Mutating a nanobody against an ArsR family regulator

The target was an ArsR family transcriptional regulator from a Clostridiales bacterium. Its binding site was largely helical, combining residues near the start of the chain with a later stretch rich in aromatic and charged side chains.

Target sequence: MPSDLDVMSARLFKAFAHPVRVALLEALRSGPKCVCELVPLLDVEQPSASNHLSMLRSEGLIVGHKEGRRVIYRLTDDTVPRLLDAAHAFLEKRWQTEASIWRRDQRARTESRTPESDR

Starting nanobody: EVQLQASGGGFVQPGGSLRLSCAASGSNISKNGVGWFRQAPGKEREFVSAIVGSIRIYSYYADSVKGRFTISRDNSKNTVYLQMNSLRAEDTATYYCAPALAPFNPDEYDYWGQGTQVTVSS

In silico complex, binder last:
């Protein structure tokens, strides 16, 4: 049976599981931003960006601070960029592994025991 | 559909330099990452370098080329470059450019294009 920690970890990963939310987190690496600054960077509509920001905020990945009539968002702390960095490190290792043996290239070389009629 | 054309290969002495170009058509490289891969005769294809990201730009390198190769992109020309310095005989290979994430999406990418030959005489 999954533990309570497994459930909470899954909720955290679900918050990352959307390209717009990953892009929002990437945009906030350079410092705090309002939605007005984030929308042009992502080329998405403001209601969609606000919904994704709400999802990130509900899981504690970002915090909001009122500044006048705007909310300024920032990453909660340095653990958030470290999660992104871990994902990038994983992809870097996979590039080295997967590029050595491309599935299509490896499949084509195996299948070339048949004649090379499509050259 | 994205089409990537590698060029700029040639013959060079050890210690020399070459600059490879990967020109893209059909998509915007500012949002679609590009990777360089190489294959020497009798060897498997290996990762060389990738440039990815749109909001933040990330560059990655295989350990064997770090410090010698530099990847860059020019969004105005929709082109990615691989500057190869301090070339060694071991760098001799056919170099290919492809979408950076193609190895992770094998069902979506089945054409890896014409490569460009780099030959480093020892």
């Amino acid at each position: 049976m999954p533990s309570d920690l497994d459930v909470m970890s899954a909720r955290l990963f679900k918050a990352f599981a959307h390209p717009v939310r990953v892009a929002l987190l990437e945009a906030l690496r350079s410092g705090p931003k309002c939605v007005c600054e984030l929308v042009p960077l992502l080329d998405v509509e403001q209601p969609s960006a606000s919904n994704h920001l709400s999802m990130l905020r509900s899981e504690g990945l970002i915090v909001g601070h009122k500044e006048g009539r705007r909310v300024i968002y920032r990453l909660t702390d340095d653990t958030v960029p470290r999660l992104l960095d871990a994902a990038h490190a994983f992809l870097e290792k996979r590039w080295q592994t997967e590029a050595s043996i491309w599935r299509r290239d490896q499949r084509a070389r195996t299948e070339s025991r048949t004649p090379e009629s499509d050259r | 559909e994205v089409q990537l054309q590698a060029s700029g290969g040639g013959f060079v002495q050890p210690g020399g330099s070459l600059r490879l170009s990967c020109a893209a058509s059909g998509s915007n490289i500012s949002k679609n990452g590009v990777g360089w891969f190489r294959q020497a005769p009798g060897k498997e294809r290996e990762f060389v370098s990738a440039i990815v990201g749109s909001i933040r730009i990330y560059s990655y390198y295989a350990d064997s080329v770090k410090g010698r190769f530099t990847i860059s992109r020019d969004n105005s020309k929709n082109t990615v470059y691989l500057q190869m310095n301090s070339l060694r005989a071991e760098d001799t290979a056919t170099y290919y450019c492809a979408p950076a994430l193609a190895p992770f999406n094998p069902d979506e990418y089945d054409y890896w294009g014409q490569g460009t030959q780099v030959t480093v005489s020892s």

Every structure and outcome here was computed, with binding judged from modelled interfaces and never measured. Numbering ran sequentially along each chain, without an antibody scheme. Each step mutated the best design so far, called the template.

The first step, R56N, was predicted to bind better. In CDR2, Arg56 had formed a salt bridge with target Glu26, but it also lay near the positive charge of target Arg29. Asn56 hydrogen-bonded to both the side chain and the backbone of Glu26. Removing the repulsion while keeping a polar partner probably outweighed losing the salt bridge, and Asn56 entered the template.

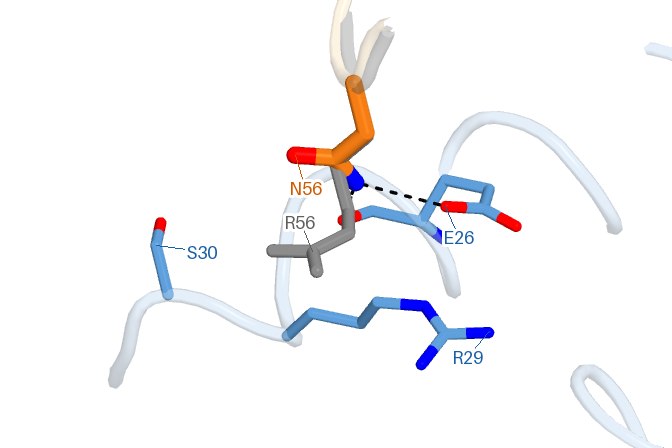
R56N beside target Glu26, Arg29 and Ser30, with the old side chain gray, the new one orange and target residues blue. These views use one predicted model apiece and draw its polar contacts as dashes; the text follows the consensus of the predictions, so the two can differ.

Next came Y58L, which was far inferior by the score. Tyr58 of CDR2 had hydrogen-bonded to target Glu26 and Arg29 while resting against Glu26 and His88. Leucine offered neither ring nor hydroxyl, and the binder could no longer be placed reliably. The template kept tyrosine.

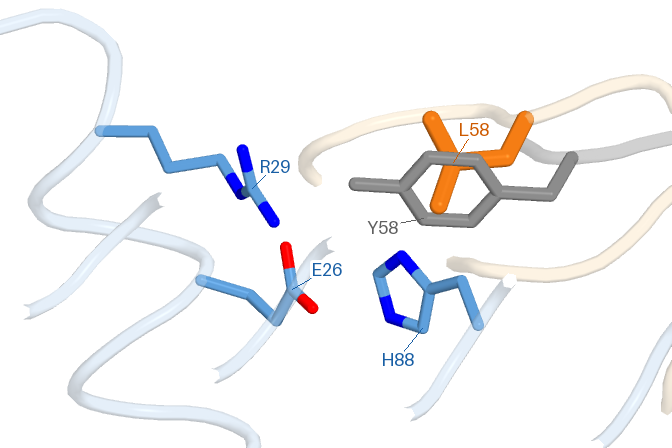
Y58L with target Glu26, Arg29 and His88.

Y58L+P103A was predicted to bind far worse and was discarded. Pro103 in CDR3 had lain against target Trp95, Glu98 and Trp102, but the mutant gave no trustworthy arrangement to compare. Since Y58L alone had done the same, the effect of alanine remained unknown.

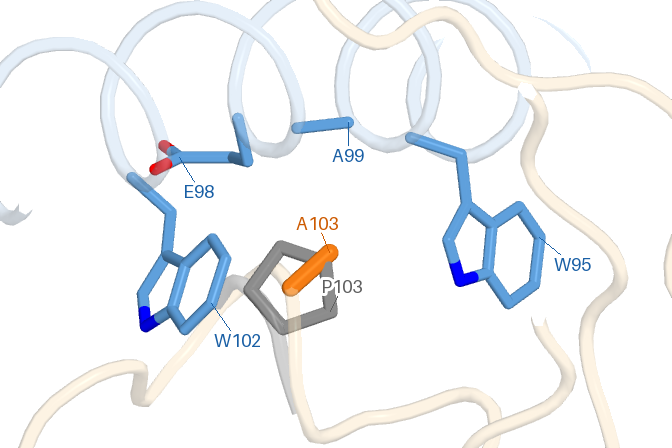
P103A with target Trp95, Glu98, Ala99 and Trp102.

With P106R, predicted binding stayed about the same. Pro106 in CDR3 had touched target Trp102, and arginine kept that contact while adding a salt bridge to target Glu98. The cost of desolvating and ordering a long, charged side chain may have cancelled the gain. The template was unchanged.

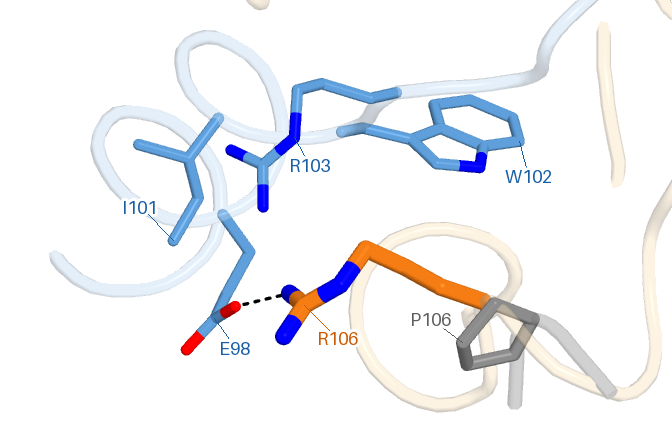
P106R with target Glu98, Ile101, Trp102 and Arg103.

The fifth step, F104H, was inferior by the score. Phe104 in CDR3 had nestled against target Arg94, Trp95 and Glu98, whereas the smaller, more polar histidine found no lasting contact. The binder shifted, gaining some contacts elsewhere, but its Phe47 and Ala50 came away from target Trp95. Phenylalanine seemed to help set the orientation, and it stayed.

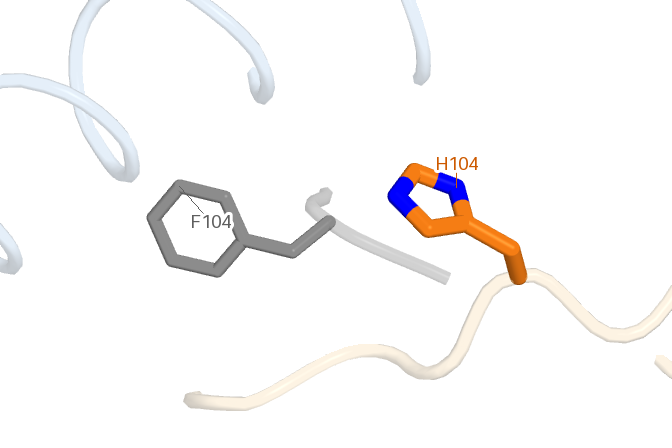
F104H, with the old binder laid onto the new pose and no target residue near enough to draw.

Y58L+P103M proved far inferior by the score and was set aside. Again no dependable complex emerged, so there was no telling whether methionine could take over proline's contacts with target Trp95, Glu98 and Trp102. The loss of the binder's Tyr58 was enough to account for the result.

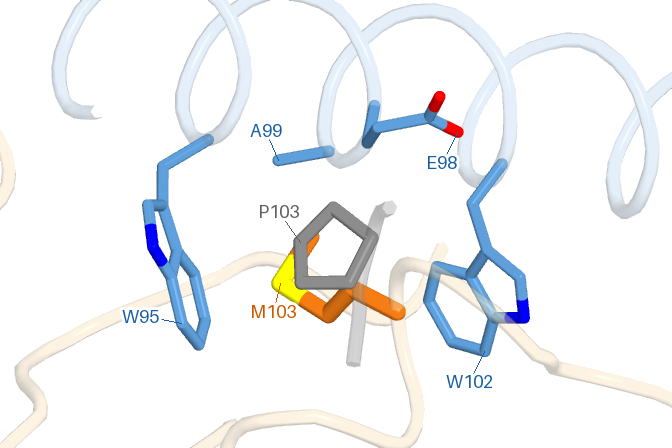
P103M with target Trp95, Glu98, Ala99 and Trp102.

A50I followed, and the mutant was predicted to bind better. Both alanine and isoleucine at this CDR2 position touched target Trp95. The partner was the same, but a larger, branched hydrocarbon plausibly covered its indole ring more fully. Ile50 joined Asn56 in the template.

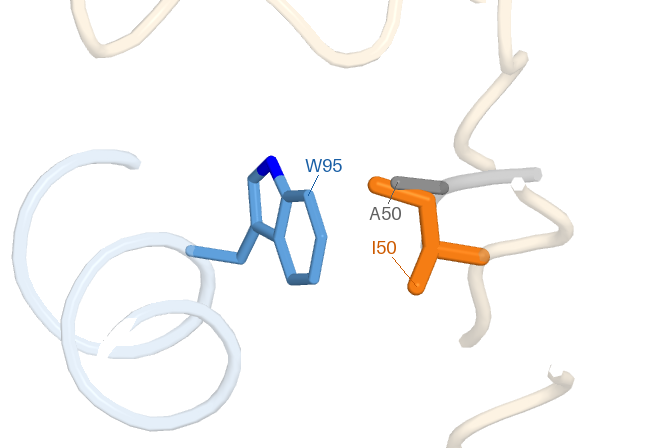
A50I beside target Trp95.

On this template, P106R came out about level by the score. Where proline had rested on target Trp102, arginine only grazed it, and the earlier salt bridge did not appear. The mutation was not adopted.

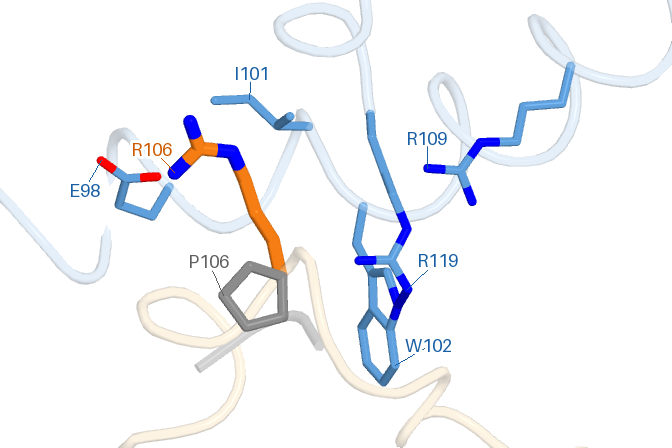
P106R with target residues including Glu98, Ile101 and Trp102.

The ninth step, I55F, was predicted to bind far worse. Ile55 in CDR2 had fitted among target Ala23, Glu26, Ala27 and Leu42. Phenylalanine kept Glu26 and Ala27 and reached Leu41, but lost Ala23 and Leu42. A broad, rigid ring apparently suited this mostly nonpolar patch less well than a compact branched chain, so isoleucine remained.

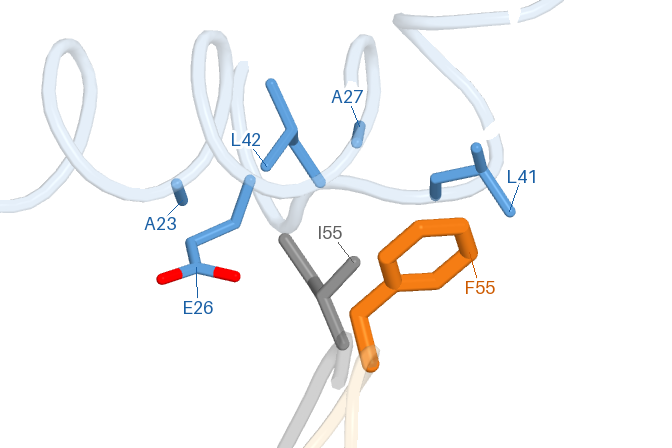
I55F with target Ala23, Glu26, Ala27, Leu41 and Leu42.

L101W+P106R was superior by the score. Leu101 in CDR3 had made no consistent contact, while tryptophan reached target Leu91 and Trp95. Arg106 lay against target Trp102, as proline had. Because P106R alone had made little difference on the same template, the new hydrophobic contacts of Trp101 were the likely source of the gain, although it was never tried without the arginine. Both mutations were carried forward.

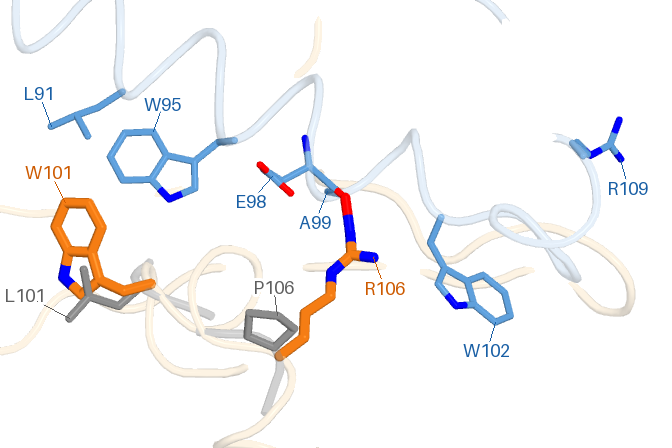
L101W+P106R with target residues including Leu91, Trp95, Glu98 and Trp102.

I55F was then tried on the updated template and was inferior by the score. This time the ring kept all of isoleucine's partners, target Ala23, Glu26, Ala27 and Leu42, and added Leu41. The contacts alone did not explain the loss, though a strained fit was possible. The binder again kept Ile55.

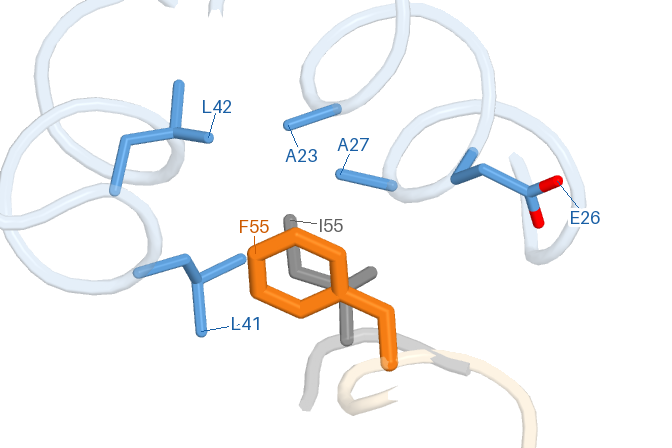
I55F among target Ala23, Glu26, Ala27, Leu41 and Leu42.

With F104V, the nanobody was predicted to bind far worse. Valine held none of phenylalanine's contacts with target Arg94, Trp95 and Glu98, and the binder moved. Taken with the histidine result, this suggested that the position needed both reach and a nonpolar surface. Phe104 was retained.

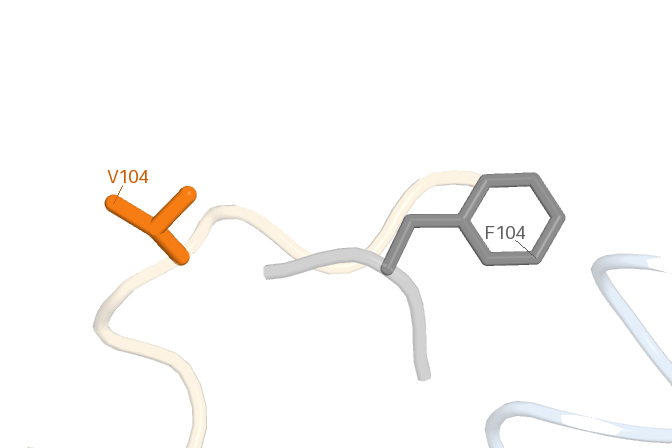
F104V, with the old binder superimposed on the new pose and no target residue within drawing range.

The thirteenth step, Y58F, was far inferior by the score and was dropped. The ring still touched target His88, but the hydrogen bonds to target Glu26 and Arg29 vanished, and neither Phe58 nor the binder's Ile55 touched Glu26. New contacts from Phe104 to target Leu91 and from Arg106 to target Glu98 did not compensate. Since only the hydroxyl had been removed, its hydrogen bonds appeared central, which also fitted the leucine result.

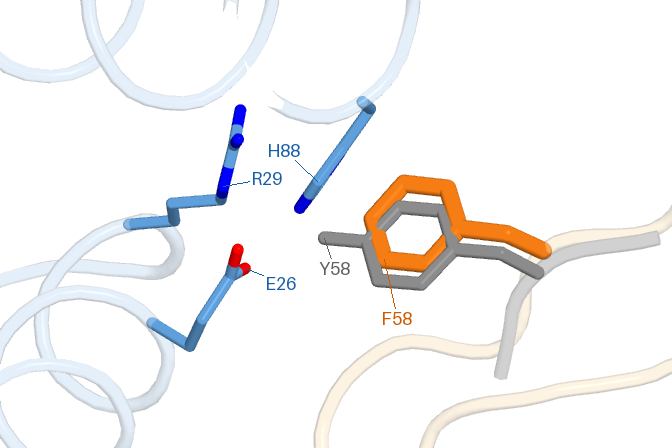
Y58F with target Glu26, Arg29 and His88.

K31H+F104D was predicted to bind far worse. Lys31 in CDR1 had formed a salt bridge with target Asp43, and Phe104 had leaned on target Arg94, Trp95 and Glu98. Neither replacement held a stable contact. The binder shifted, and its Trp101 left target Leu91 and Trp95. Aspartate probably matched the surface around Trp95 and acidic Glu98 poorly, but the two mutations' effects could not be separated. Neither was kept.

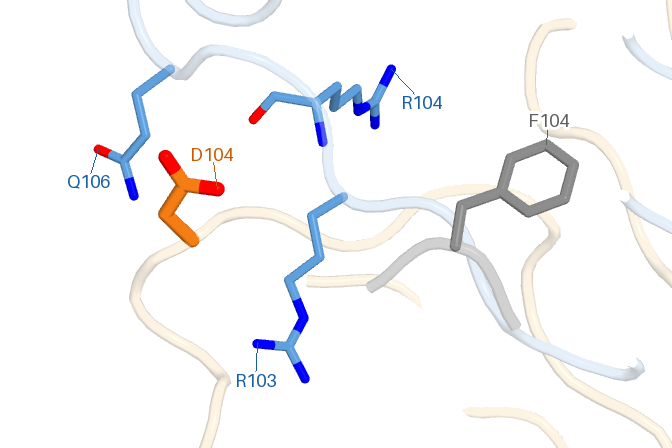
F104D with target Arg103, Arg104 and Gln106, with the old binder laid onto the new pose.

P103N was inferior by the score, leaving the template as it stood. By now the binder's Pro103 only brushed target Glu98 and Ala99, and asparagine made similarly faint contact with Trp95 and Glu98 as the binder changed position. Such light contacts explained little. Proline's rigid backbone may have helped position the neighbouring Phe104.

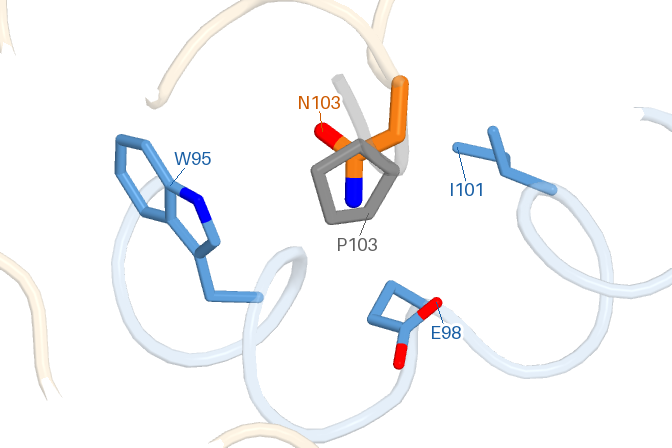
P103N with target Trp95, Glu98 and Ile101, with the old binder laid onto the new pose.

The best design overall therefore carried A50I+R56N+L101W+P106R. It was predicted to bind far better than the starting nanobody, and its interface was modelled with confidence.

Final sequence: EVQLQASGGGFVQPGGSLRLSCAASGSNISKNGVGWFRQAPGKEREFVSIIVGSINIYSYYADSVKGRFTISRDNSKNTVYLQMNSLRAEDTATYYCAPAWAPFNRDEYDYWGQGTQVTVSS

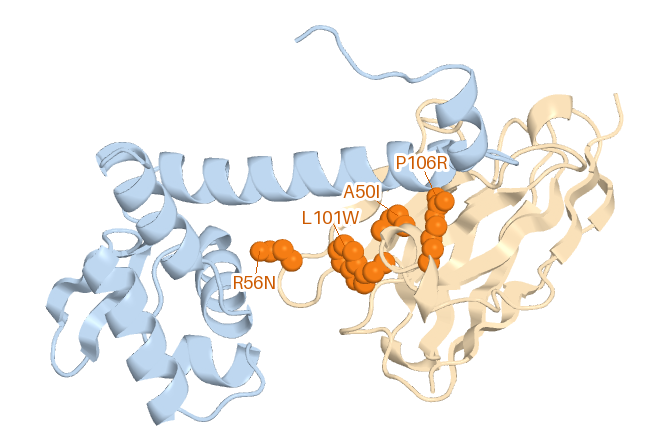
The whole final complex, with the target pale blue, the binder pale orange and the side chains that differ from the start as orange spheres.

The predictions favored a binder that surrounded target Trp95 with substantial nonpolar side chains: isoleucine at 50, tryptophan at 101 and phenylalanine at 104. The binder's Phe47, Val52 and Tyr60 also touched that tryptophan, and the backbone of Ala100 hydrogen-bonded to it, though these positions were never varied. At target Glu26 and Arg29, the preference was for neutral hydrogen-bonding groups, namely asparagine at binder position 56 and the tyrosine hydroxyl at 58, with a compact isoleucine at 55 on the adjoining nonpolar patch.

The predictions argued against removing the hydroxyl at 58, putting arginine at 56 beside target Arg29, enlarging 55 to phenylalanine, exchanging Pro103 for asparagine, or making 104 smaller or more polar. Arginine at 106 was tolerated but brought no evident benefit alone. Overall, they favored close hydrophobic packing around target Trp95 and well-placed hydrogen bonds at Glu26 and Arg29 over added charge.